The target was a copper chaperone from Chloroflexota, or possibly one domain of it.

Target sequence: MQKTFTIPTISCNHCLMSIKRELKFVDGVDYIDGHVEAKTVLVSYTSDAALDQARAALAEAGYAPTN

Starting antibody Fv, numbered sequentially along each chain: VH: EVQLVESGGGLVQPGGSLRLSCAASEFLVSKRPMSWVRQAPGKGLEWVSVIVPSGSAYYADSVKGRFTISRDNSKNTLYLQMNSLRAEDTGVYYCARLKASYFDYWGQGTLVTVSS VL: DIQMTQSPSSLSASVGDRVTITCQASQDIDDDLNWYQQKPGKAPKLLIFDASFLHTGVPSRFSASGSGTDFTFTISSLQPEDIATYYCHQQDPRTATFGQGTRLEIK

Backbone model:
């Protein structure tokens, strides 16, 4: 299953690296790709619970998705 | 400011048990990856364990099966249960918070001495 | 597992000297490498994250660079307060590895 997060606080490639590294600690979620101009991150996930945990982890790190 | 305060260190005999605590302030331990890192006297830093927000735990090979990391979210406290202690477990134990892939805050440590 | 080899294990330098410490990873870790300072009797303190980024409040005489397997940490002009042991650190998703440390002394 895949999800595109829209994350308004993305401003540079280092933001994408930080997001990728935060998501490494979320079980059942893998970083696939990110786009600075679009302010998006594509992830794969194994369950709705895993996706919710990813959303929470990103919010705690200052990268709250709008979706 | 974020603070981490370890406690529970002391003198214990080989084969004994000890539980370390790490009280956190200004953030929730349930929402961040949290680690224990130890340092034997005069030696370098050695990673021991991590617990992630889901509750999953990971351990260094040297402590697997003997140590258990846990937390009590109502007390905002991280724990390390140490069983079957050995002399080589002697050292200062730090708790530390992960941000992305680095430890941004550390406690001041608690000393564990394993000796007959 | 990833091994981190730090060089030298100790060194002595004079105030004002340029000091260089290296760290080598056993496999490619991109730029996911951090540097910590530990003064005697104190907890470690983050200096540099992601190979080259200074943590807030860290003096500009500290710098670092590298990617892949070879990383360098530099103090451009050694100060008396820089007496410490320095560690590199790699986070391999949910495990961590430190270099063995470099003990820095002032002559």
């Amino acid at each position: 299953m895949q999800k595109t997060f829209t994350i308004p606080t993305i401003s540079c490639n280092h933001c994408l690296m930080s997001i990728k590294r935060e998501l490494k600690f979320v079980d059942g979620v893998d970083y696939i790709d990110g786009h600075v101009e679009a302010k998006t991150v594509l992830v794969s996930y194994t369950s709705d619970a895993a996706l919710d945990q990813a959303r929470a982890a990103l919010a705690e790190a200052g990268y709250a998705p709008t979706n | 400011e974020v603070q981490l305060v370890e406690s529970g260190g002391g003198l214990v005999q080989p084969g004994g048990s000890l539980r370390l605590s790490c009280a956190a302030s200004e953030f929730l331990v349930s929402k961040r990856p949290m680690s224990w890192v130890r340092q034997a006297p005069g030696k370098g830093l050695e990673w021991v364990s991590v617990i992630v927000p889901s509750g999953s735990a990971y351990y260094a090979d040297s402590v697997k099966g003997r140590f258990t990391i846990s937390r009590d979210n109502s007390k905002n406290t991280l724990y390390l249960q140490m069983n079957s202690l050995r002399a080589e477990d002697t050292g200062v134990y730090y708790c530390a918070r992960l941000k992305a892939s680095y430890f941004d805050y550390w406690g001041q440590g608690t000393l564990v001495t394993v000796s007959s | 597992d990833i091994q981190m080899t730090q060089s030298p294990s100790s060194l002595s330098a004079s105030v004002g000297d340029r000091v260089t410490i290296t760290c080598q990873a056993s496999q490619d870790i991109d730029d996911d490498l951090n540097w910590y300072q530990q003064k005697p009797g104190k907890a470690p303190k983050l200096l540099i994250f992601d190979a080259s980024f200074l943590h807030t409040g860290v003096p500009s005489r500290f710098s670092a660079s590298g990617s892949g397997t070879d990383f360098t940490f530099t103090i451009s002009s050694l100060q008396p307060e820089d007496i410490a042991t320095y560690y590199c650190h790699q986070q391999d998703p949910r495990t961590a590895t430190f270099g063995q440390g470099t003990r820095l002394e002032i002559k």

Nothing was measured: every structure and every effect on binding came from a model's predictions.

## Trial 1

The change was heavy-chain Pro53→Leu in CDR-H2, where the proline grazed target Phe25. With it, the binder was predicted to bind about as strongly as before. The leucine reached target Ala57. Light-chain Asp32 gained a salt bridge to target Lys24, while light-chain Arg94 lost its hydrogen bond to that residue's backbone, perhaps an even trade. The starting design remained the baseline.

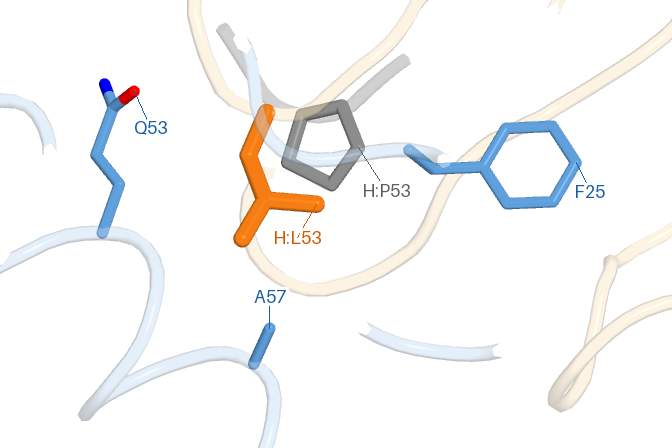
Heavy-chain Pro53→Leu, with the old side chain in gray, the new in orange, and target Phe25, Gln53 and Ala57 in blue. Only one of the repeated predictions is pictured each time, with dashes for its possible hydrogen bonds; the text goes by what most predictions agree on, which may be fewer bonds.

## Trial 2

Light-chain Thr95→Ser altered a CDR-L3 residue with no consistent target contact. The predicted result was an improvement, and this became the baseline. The serine made no lasting contact either, and neighboring Arg94 lost its bonds to target Asp27 and the Lys24 backbone. The contacts did not explain the gain.

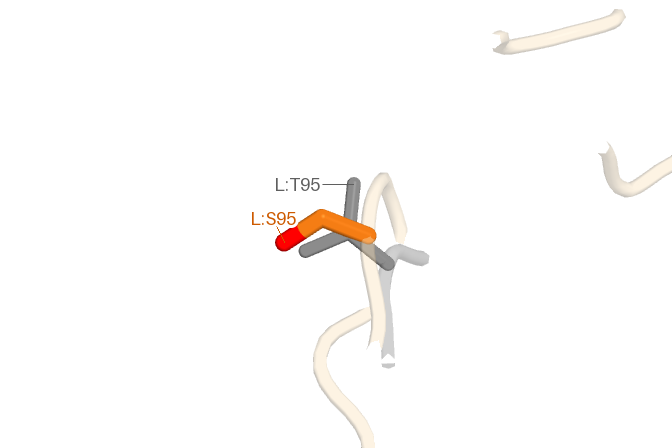
Light-chain Thr95→Ser, with no target residue near enough to draw.

## Trial 3

Heavy-chain Pro33→Ile in CDR-H1 was paired with light-chain Asp50→Tyr in CDR-L2. The proline rested on target Phe25, and the aspartate hydrogen-bonded to target His14 and formed a salt bridge with Arg21. The pair likely made a far looser binder than the baseline and was dropped.

The isoleucine still met Phe25. The tyrosine spread over target His14, Met17, Ser18 and Arg21 and hydrogen-bonded to Ser18, but lost both of the aspartate's bonds. Heavy-chain links to target Glu22 and Asp27 also broke. Added packing may have been poor compensation for charge pairing, though neither change was tested alone.

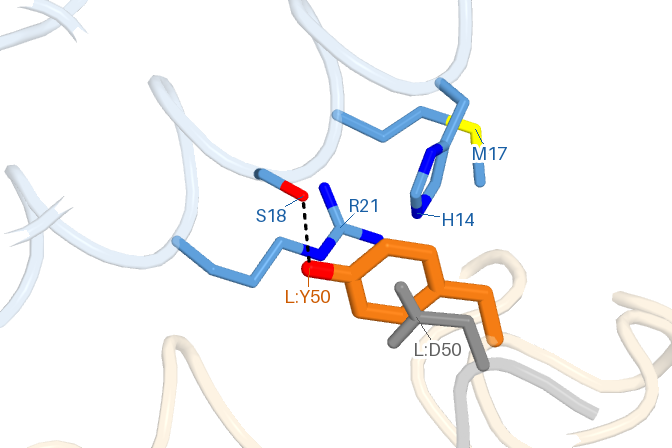
Light-chain Asp50→Tyr beside target His14, Met17, Ser18 and Arg21.

## Trial 4

Light-chain Phe53→Leu replaced a CDR-L2 ring lying against target His14. The edited binder was expected to bind about as strongly, so the baseline stood. Leucine covered the same histidine, suggesting that this contact did not require an aromatic ring. Heavy-chain Arg32 also gained a salt bridge to target Glu60, without evident benefit.

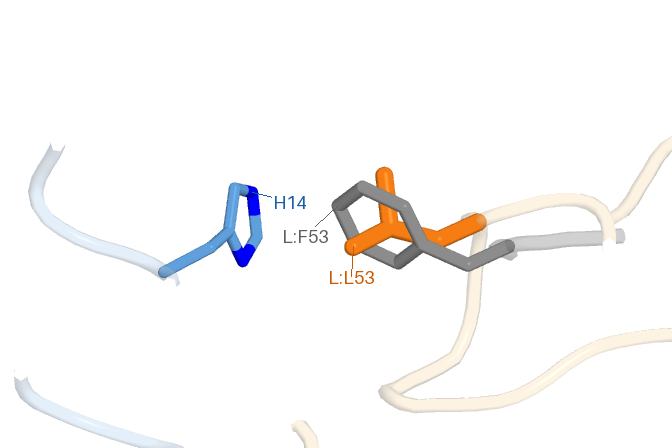
Light-chain Phe53→Leu beside target His14.

## Trial 5

This trial combined heavy-chain Pro53→Glu, at the edge of target Phe25, with light-chain Asp32→Glu in CDR-L1, where the aspartate formed salt bridges with target Arg21 and Lys24. The prediction was a large setback, and neither was kept. The longer light-chain acid preserved those bridges, while heavy-chain Glu53 packed against Phe25 but sat near target Glu22. Repulsion between these acids was a plausible cause, since uncharged leucine had been tolerated there, but the light-chain change could have contributed.

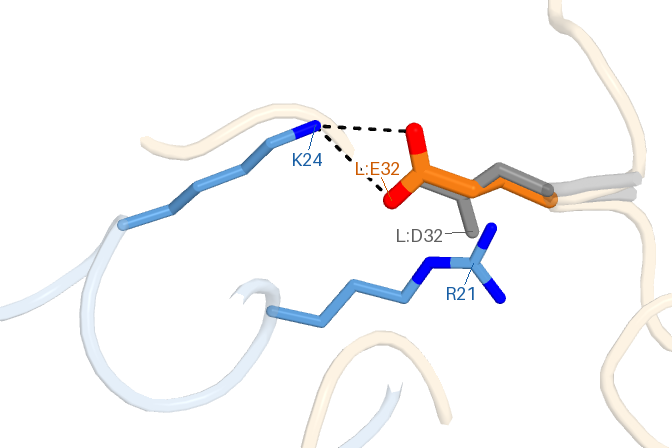
Light-chain Asp32→Glu beside target Arg21 and Lys24.

## Trial 6

Heavy-chain Ser101→Asn in CDR-H3 came with light-chain Phe53→Tyr. The old residues touched target Arg21 and His14, respectively. Together the changes probably loosened binding, and both were discarded. Each new residue kept its partner, but light-chain Asp32 lost its salt bridge to Arg21. The larger asparagine may have disturbed that pairing, although its effect could not be separated from the tyrosine's.

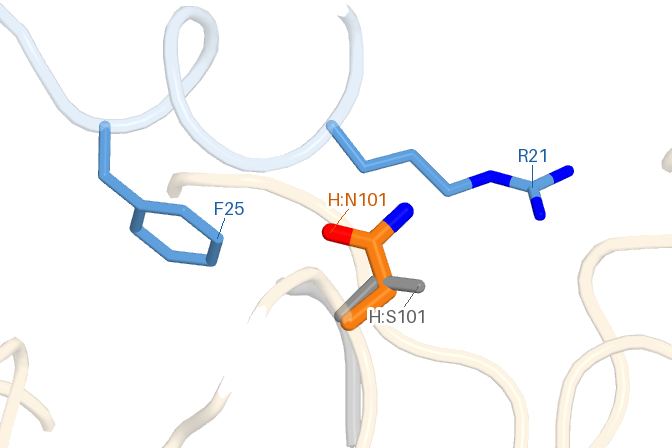
Heavy-chain Ser101→Asn beside target Arg21 and Phe25.

## Trial 7

Light-chain Asp31→Tyr replaced a CDR-L1 acid that formed a salt bridge with target Arg21. The binder was predicted to bind less strongly, and the aspartate stayed. The tyrosine lay against target Met17 instead, and heavy-chain Ala100 picked up contact with Arg21. That packing apparently did not repay the lost attraction between opposite charges.

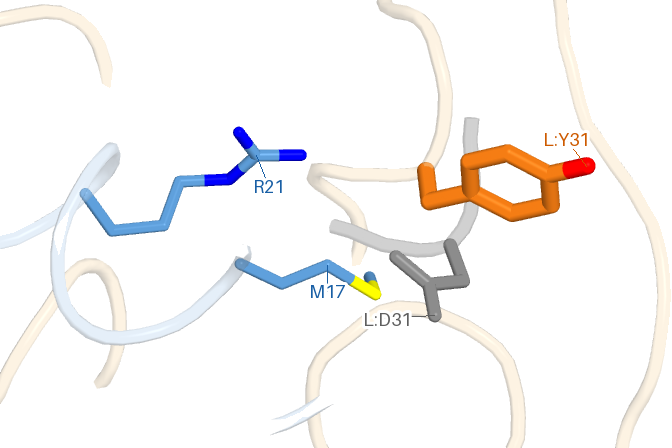
Light-chain Asp31→Tyr beside target Met17 and Arg21.

## Trial 8

Light-chain Asp32→Arg reversed the charge of the residue bridging target Arg21 and Lys24. The computed outcome was a setback, leaving the baseline in place. The arginine still touched Arg21, but both salt bridges were gone. A positive side chain was probably ill suited to this positive stretch of helix.

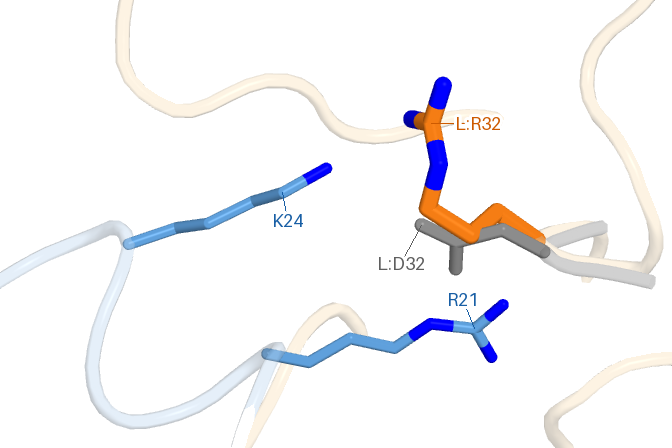
Light-chain Asp32→Arg beside target Arg21 and Lys24.

## Trial 9

Heavy-chain Ser56→Arg changed a CDR-H2 residue that hydrogen-bonded to Asp27 in a target loop. It likely left the binder neither tighter nor looser and was not adopted. The arginine lay against Asp27 and formed a salt bridge with it. The cost of ordering and desolvating a long, charged side chain may have cancelled that advantage.

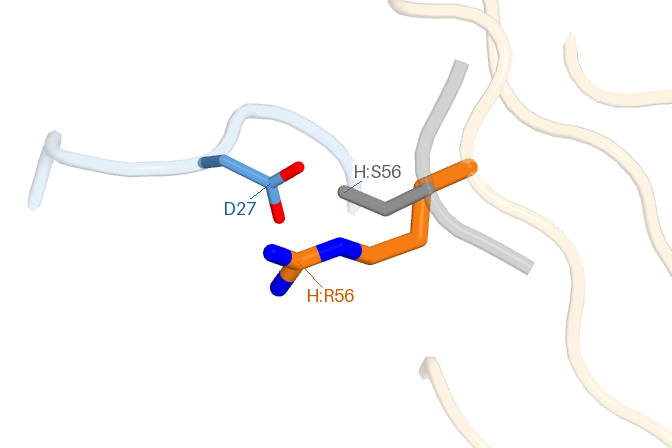
Heavy-chain Ser56→Arg beside target Asp27.

## Trial 10

Heavy-chain Arg32→Tyr in CDR-H1 was joined by light-chain Pro93→Asn in CDR-L3. The arginine formed a salt bridge with target Glu22 and touched Glu60, while the proline rested on target Lys24. With both changes, the binder was expected to bind far less strongly, and they were set aside.

The tyrosine hydrogen-bonded to Glu60 but gave up the Glu22 bridge. The asparagine still met Lys24, which gained a hydrogen bond from the backbone of light-chain Gln91. Losing a positive charge between target acids probably hurt, though the proline's share was unresolved.

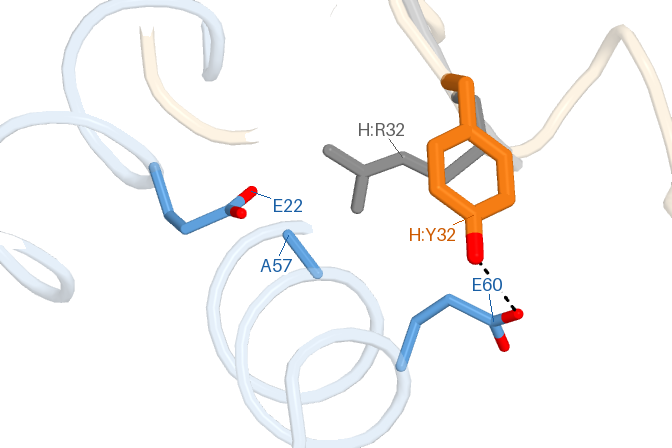
Heavy-chain Arg32→Tyr beside target Glu22, Ala57 and Glu60.

## Trial 11

The changes were heavy-chain Val52→Ile in CDR-H2 and light-chain Asp92→Gly in CDR-L3. The valine packed against target Phe25, which the aspartate only brushed. The model indicated an improvement, and both entered the baseline.

Isoleucine kept the Phe25 contact, and glycine skimmed target Lys24 and Phe25. Heavy-chain Ser101 and the light-chain Gln91 backbone gained hydrogen bonds to Lys24. Heavy-chain Arg32 switched its salt bridge from target Glu22 to Glu60, and heavy-chain Ser54 released target Asp27. Fuller hydrophobic packing, a more adaptable loop, or both could have helped.

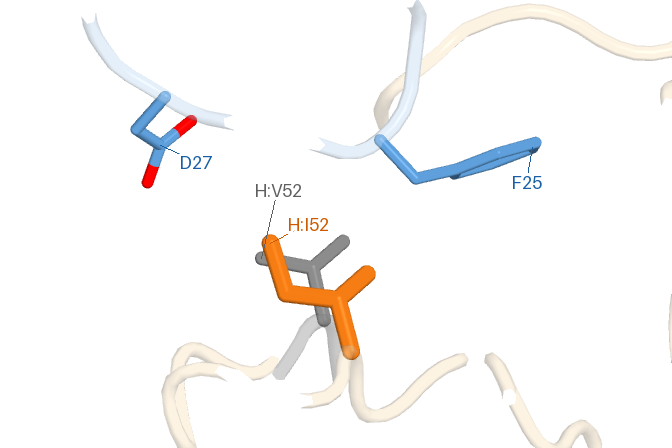
Heavy-chain Val52→Ile beside target Phe25 and Asp27.

## Trial 12

Light-chain Pro93→Ser replaced the proline resting on target Lys24. The resulting binder was likely no tighter or looser than the baseline, which was retained. Serine made the same contact, so the rigid ring seemed dispensable. This hinted that the arginine change had mattered more in trial 10, although asparagine might behave differently from serine.

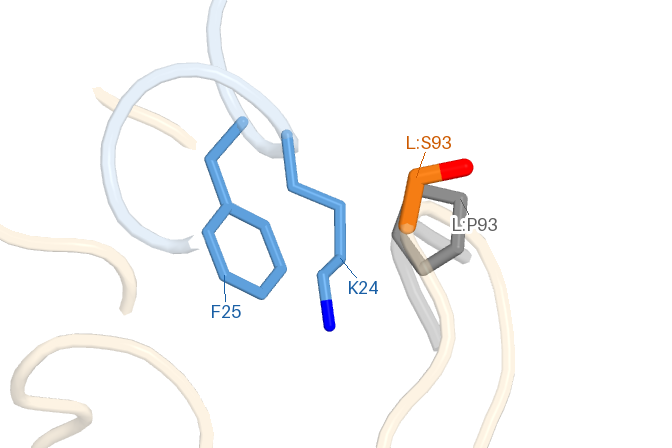
Light-chain Pro93→Ser beside target Lys24 and Phe25.

## Trial 13

Heavy-chain Pro33→Gly accompanied light-chain Gly92→Asn. The proline lay against target Phe25, and the glycine lightly touched Lys24 and Phe25. The edited binder was predicted to bind much less strongly, and neither change was kept.

Heavy-chain Gly33 lost stable contact with the target, and light-chain Asn92 only grazed Phe25. Light-chain Gln91 let go of Phe25 and Lys24, and heavy-chain Ser101 lost its Lys24 hydrogen bond. Despite some new packing elsewhere, either change may have unsettled the pocket around Phe25.

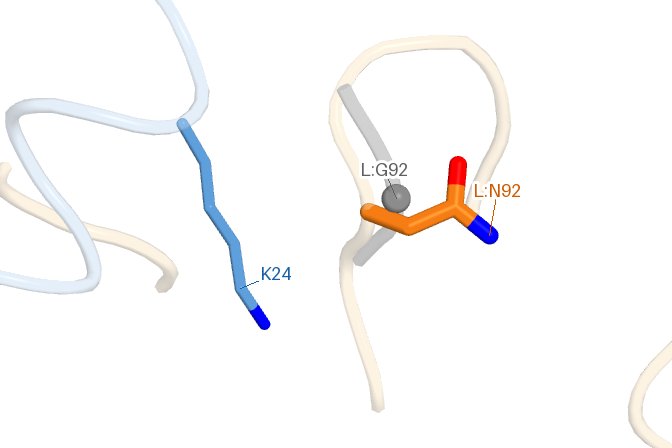
Light-chain Gly92→Asn beside target Lys24.

## Trial 14

Heavy-chain Arg32→Asn replaced the residue that now formed a salt bridge with target Glu60. This was a predicted setback, so arginine stayed. Asparagine still touched Glu60 and hydrogen-bonded to it, as tyrosine had. Both results suggested that a neutral hydrogen bond was a poor substitute for positive charge here.

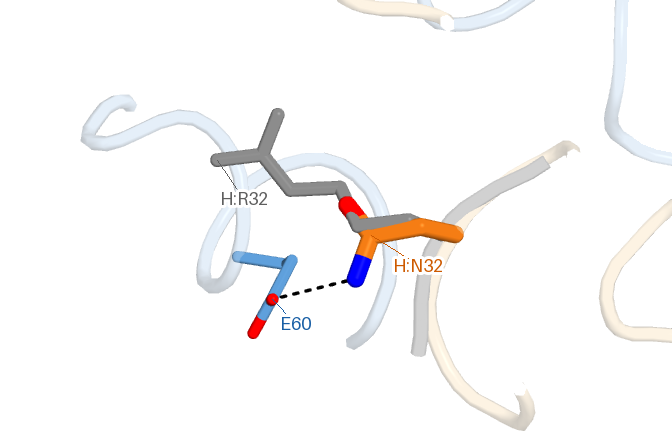
Heavy-chain Arg32→Asn beside target Glu60.

## Trial 15

Light-chain Gln91→Glu altered a CDR-L3 residue that packed against target Phe25 and bonded to Lys24 through its backbone. It likely made the binder looser than the baseline and was dropped. Both interactions survived, so the contacts offered no explanation. Partly burying a charge beside the hydrophobic ring was one possible cost.

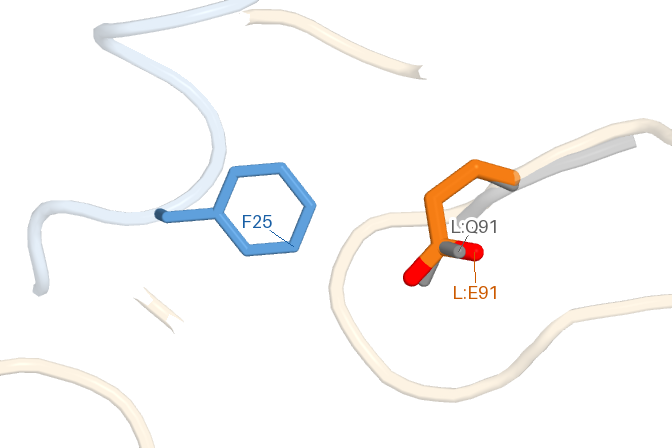
Light-chain Gln91→Glu beside target Phe25.

## Trial 16

Heavy-chain Ile52→Asn was combined with light-chain Gln91→Trp. Both old side chains lay against target Phe25, and the glutamine's backbone bonded to Lys24. The binder was expected to bind less strongly, and the baseline held.

Those contacts persisted, the asparagine added a hydrogen bond to the Phe25 backbone, and heavy-chain Ser54 regained target Asp27. However, heavy-chain Ser101 lost its bond to Lys24, and light-chain Pro93 lost its packing there. Asparagine's polarity or tryptophan's bulk could have been responsible.

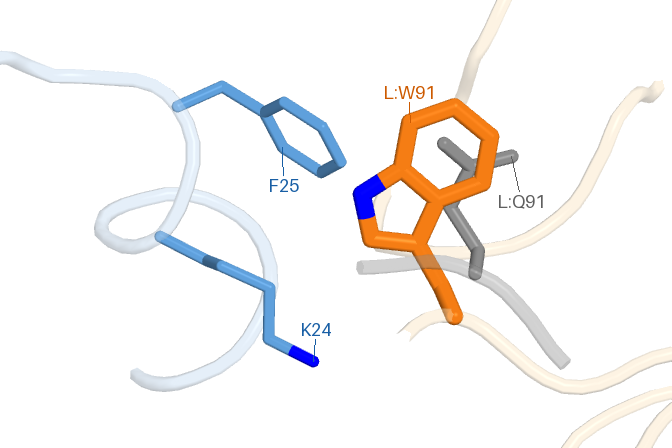
Light-chain Gln91→Trp beside target Lys24 and Phe25.

## Trial 17

Heavy-chain Ala100→Arg enlarged a CDR-H3 residue whose backbone hydrogen-bonded to target Glu22. The model called it a setback, and alanine was retained. The arginine kept that bond, added another to target Ser18, and lay across Ser18, Arg21 and Glu22. Meanwhile, light-chain Asp50 lost its hydrogen bond to target His14. Crowding, or positive charge beside Arg21, may have outweighed the extra contact.

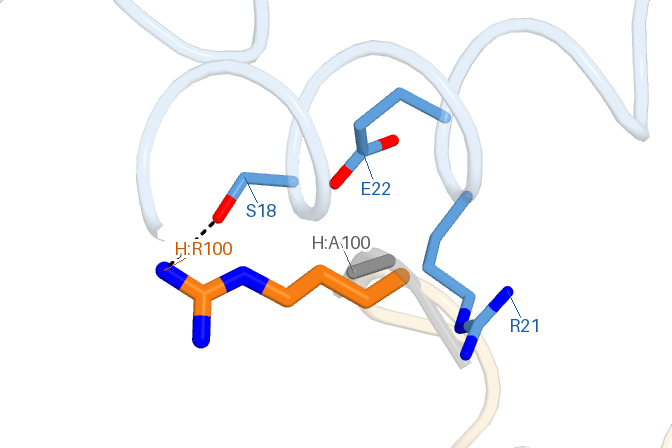
Heavy-chain Ala100→Arg beside target Ser18, Arg21 and Glu22.

## Trial 18

Heavy-chain Leu98→Pro in CDR-H3 was paired with light-chain Phe49→Glu in the framework. The leucine packed against target Phe25, and the phenylalanine against His14. The pair likely produced a looser binder and was not kept.

Both contacts remained, and the glutamate added a hydrogen bond to His14. However, heavy-chain Arg32 lost its salt bridge to target Glu60, and heavy-chain Ser101 its bond to Lys24. Proline may have reshaped the loop, or glutamate may have covered the histidine less well.

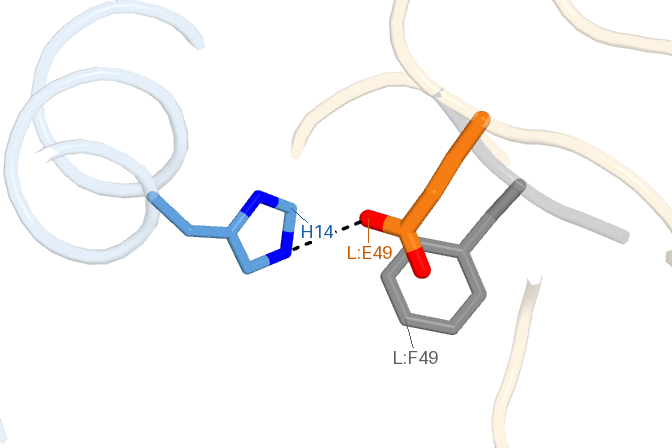
Light-chain Phe49→Glu beside target His14.

## The final design and the target's preferences

The best design came from trial 11 and carried light-chain Thr95→Ser, heavy-chain Val52→Ile and light-chain Asp92→Gly. It was predicted to bind far better than the starting design, with a confidently modelled interface.

Final sequence: VH: EVQLVESGGGLVQPGGSLRLSCAASEFLVSKRPMSWVRQAPGKGLEWVSVIIPSGSAYYADSVKGRFTISRDNSKNTLYLQMNSLRAEDTGVYYCARLKASYFDYWGQGTLVTVSS VL: DIQMTQSPSSLSASVGDRVTITCQASQDIDDDLNWYQQKPGKAPKLLIFDASFLHTGVPSRFSASGSGTDFTFTISSLQPEDIATYYCHQQGPRSATFGQGTRLEIK

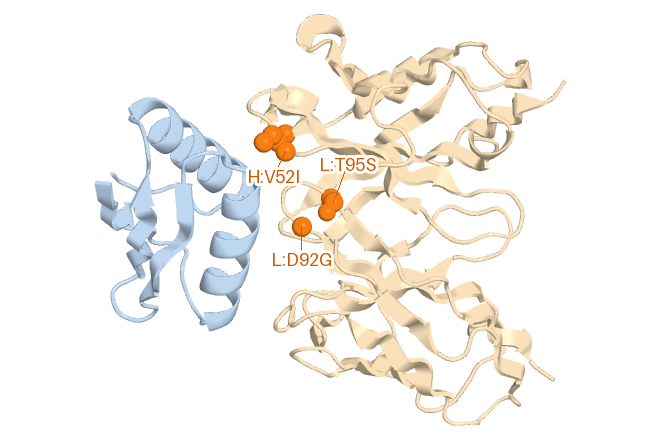
The final complex, with the target in pale blue, the binder in pale orange, and side chains that differ from the start as orange spheres.

The predictions favored an uncharged, largely hydrophobic pocket for target Phe25, built from heavy-chain Pro33, Ile52 and Leu98 with light-chain Gln91. Target Arg21 called for acids at light-chain positions 31, 32 and 50. Asp32 in that chain also paired with target Lys24, which took hydrogen bonds from heavy-chain Ser101 and the light-chain Gln91 backbone. The best design had small residues at light-chain positions 92 and 95 and heavy-chain position 100.

Toward target Glu22 and Glu60, the predictions preferred a positive side chain at heavy-chain position 32. Target His14 was covered by light-chain Phe49 and Phe53, with leucine an acceptable substitute for the latter, and target Asp27 accepted serine or arginine at heavy-chain position 56.

The predictions argued against trading salt bridges for neutral contacts, putting positive charge near target Arg21, and placing acids beside target Phe25 or, less certainly, Glu22. Extra contact alone did not bring tighter predicted binding.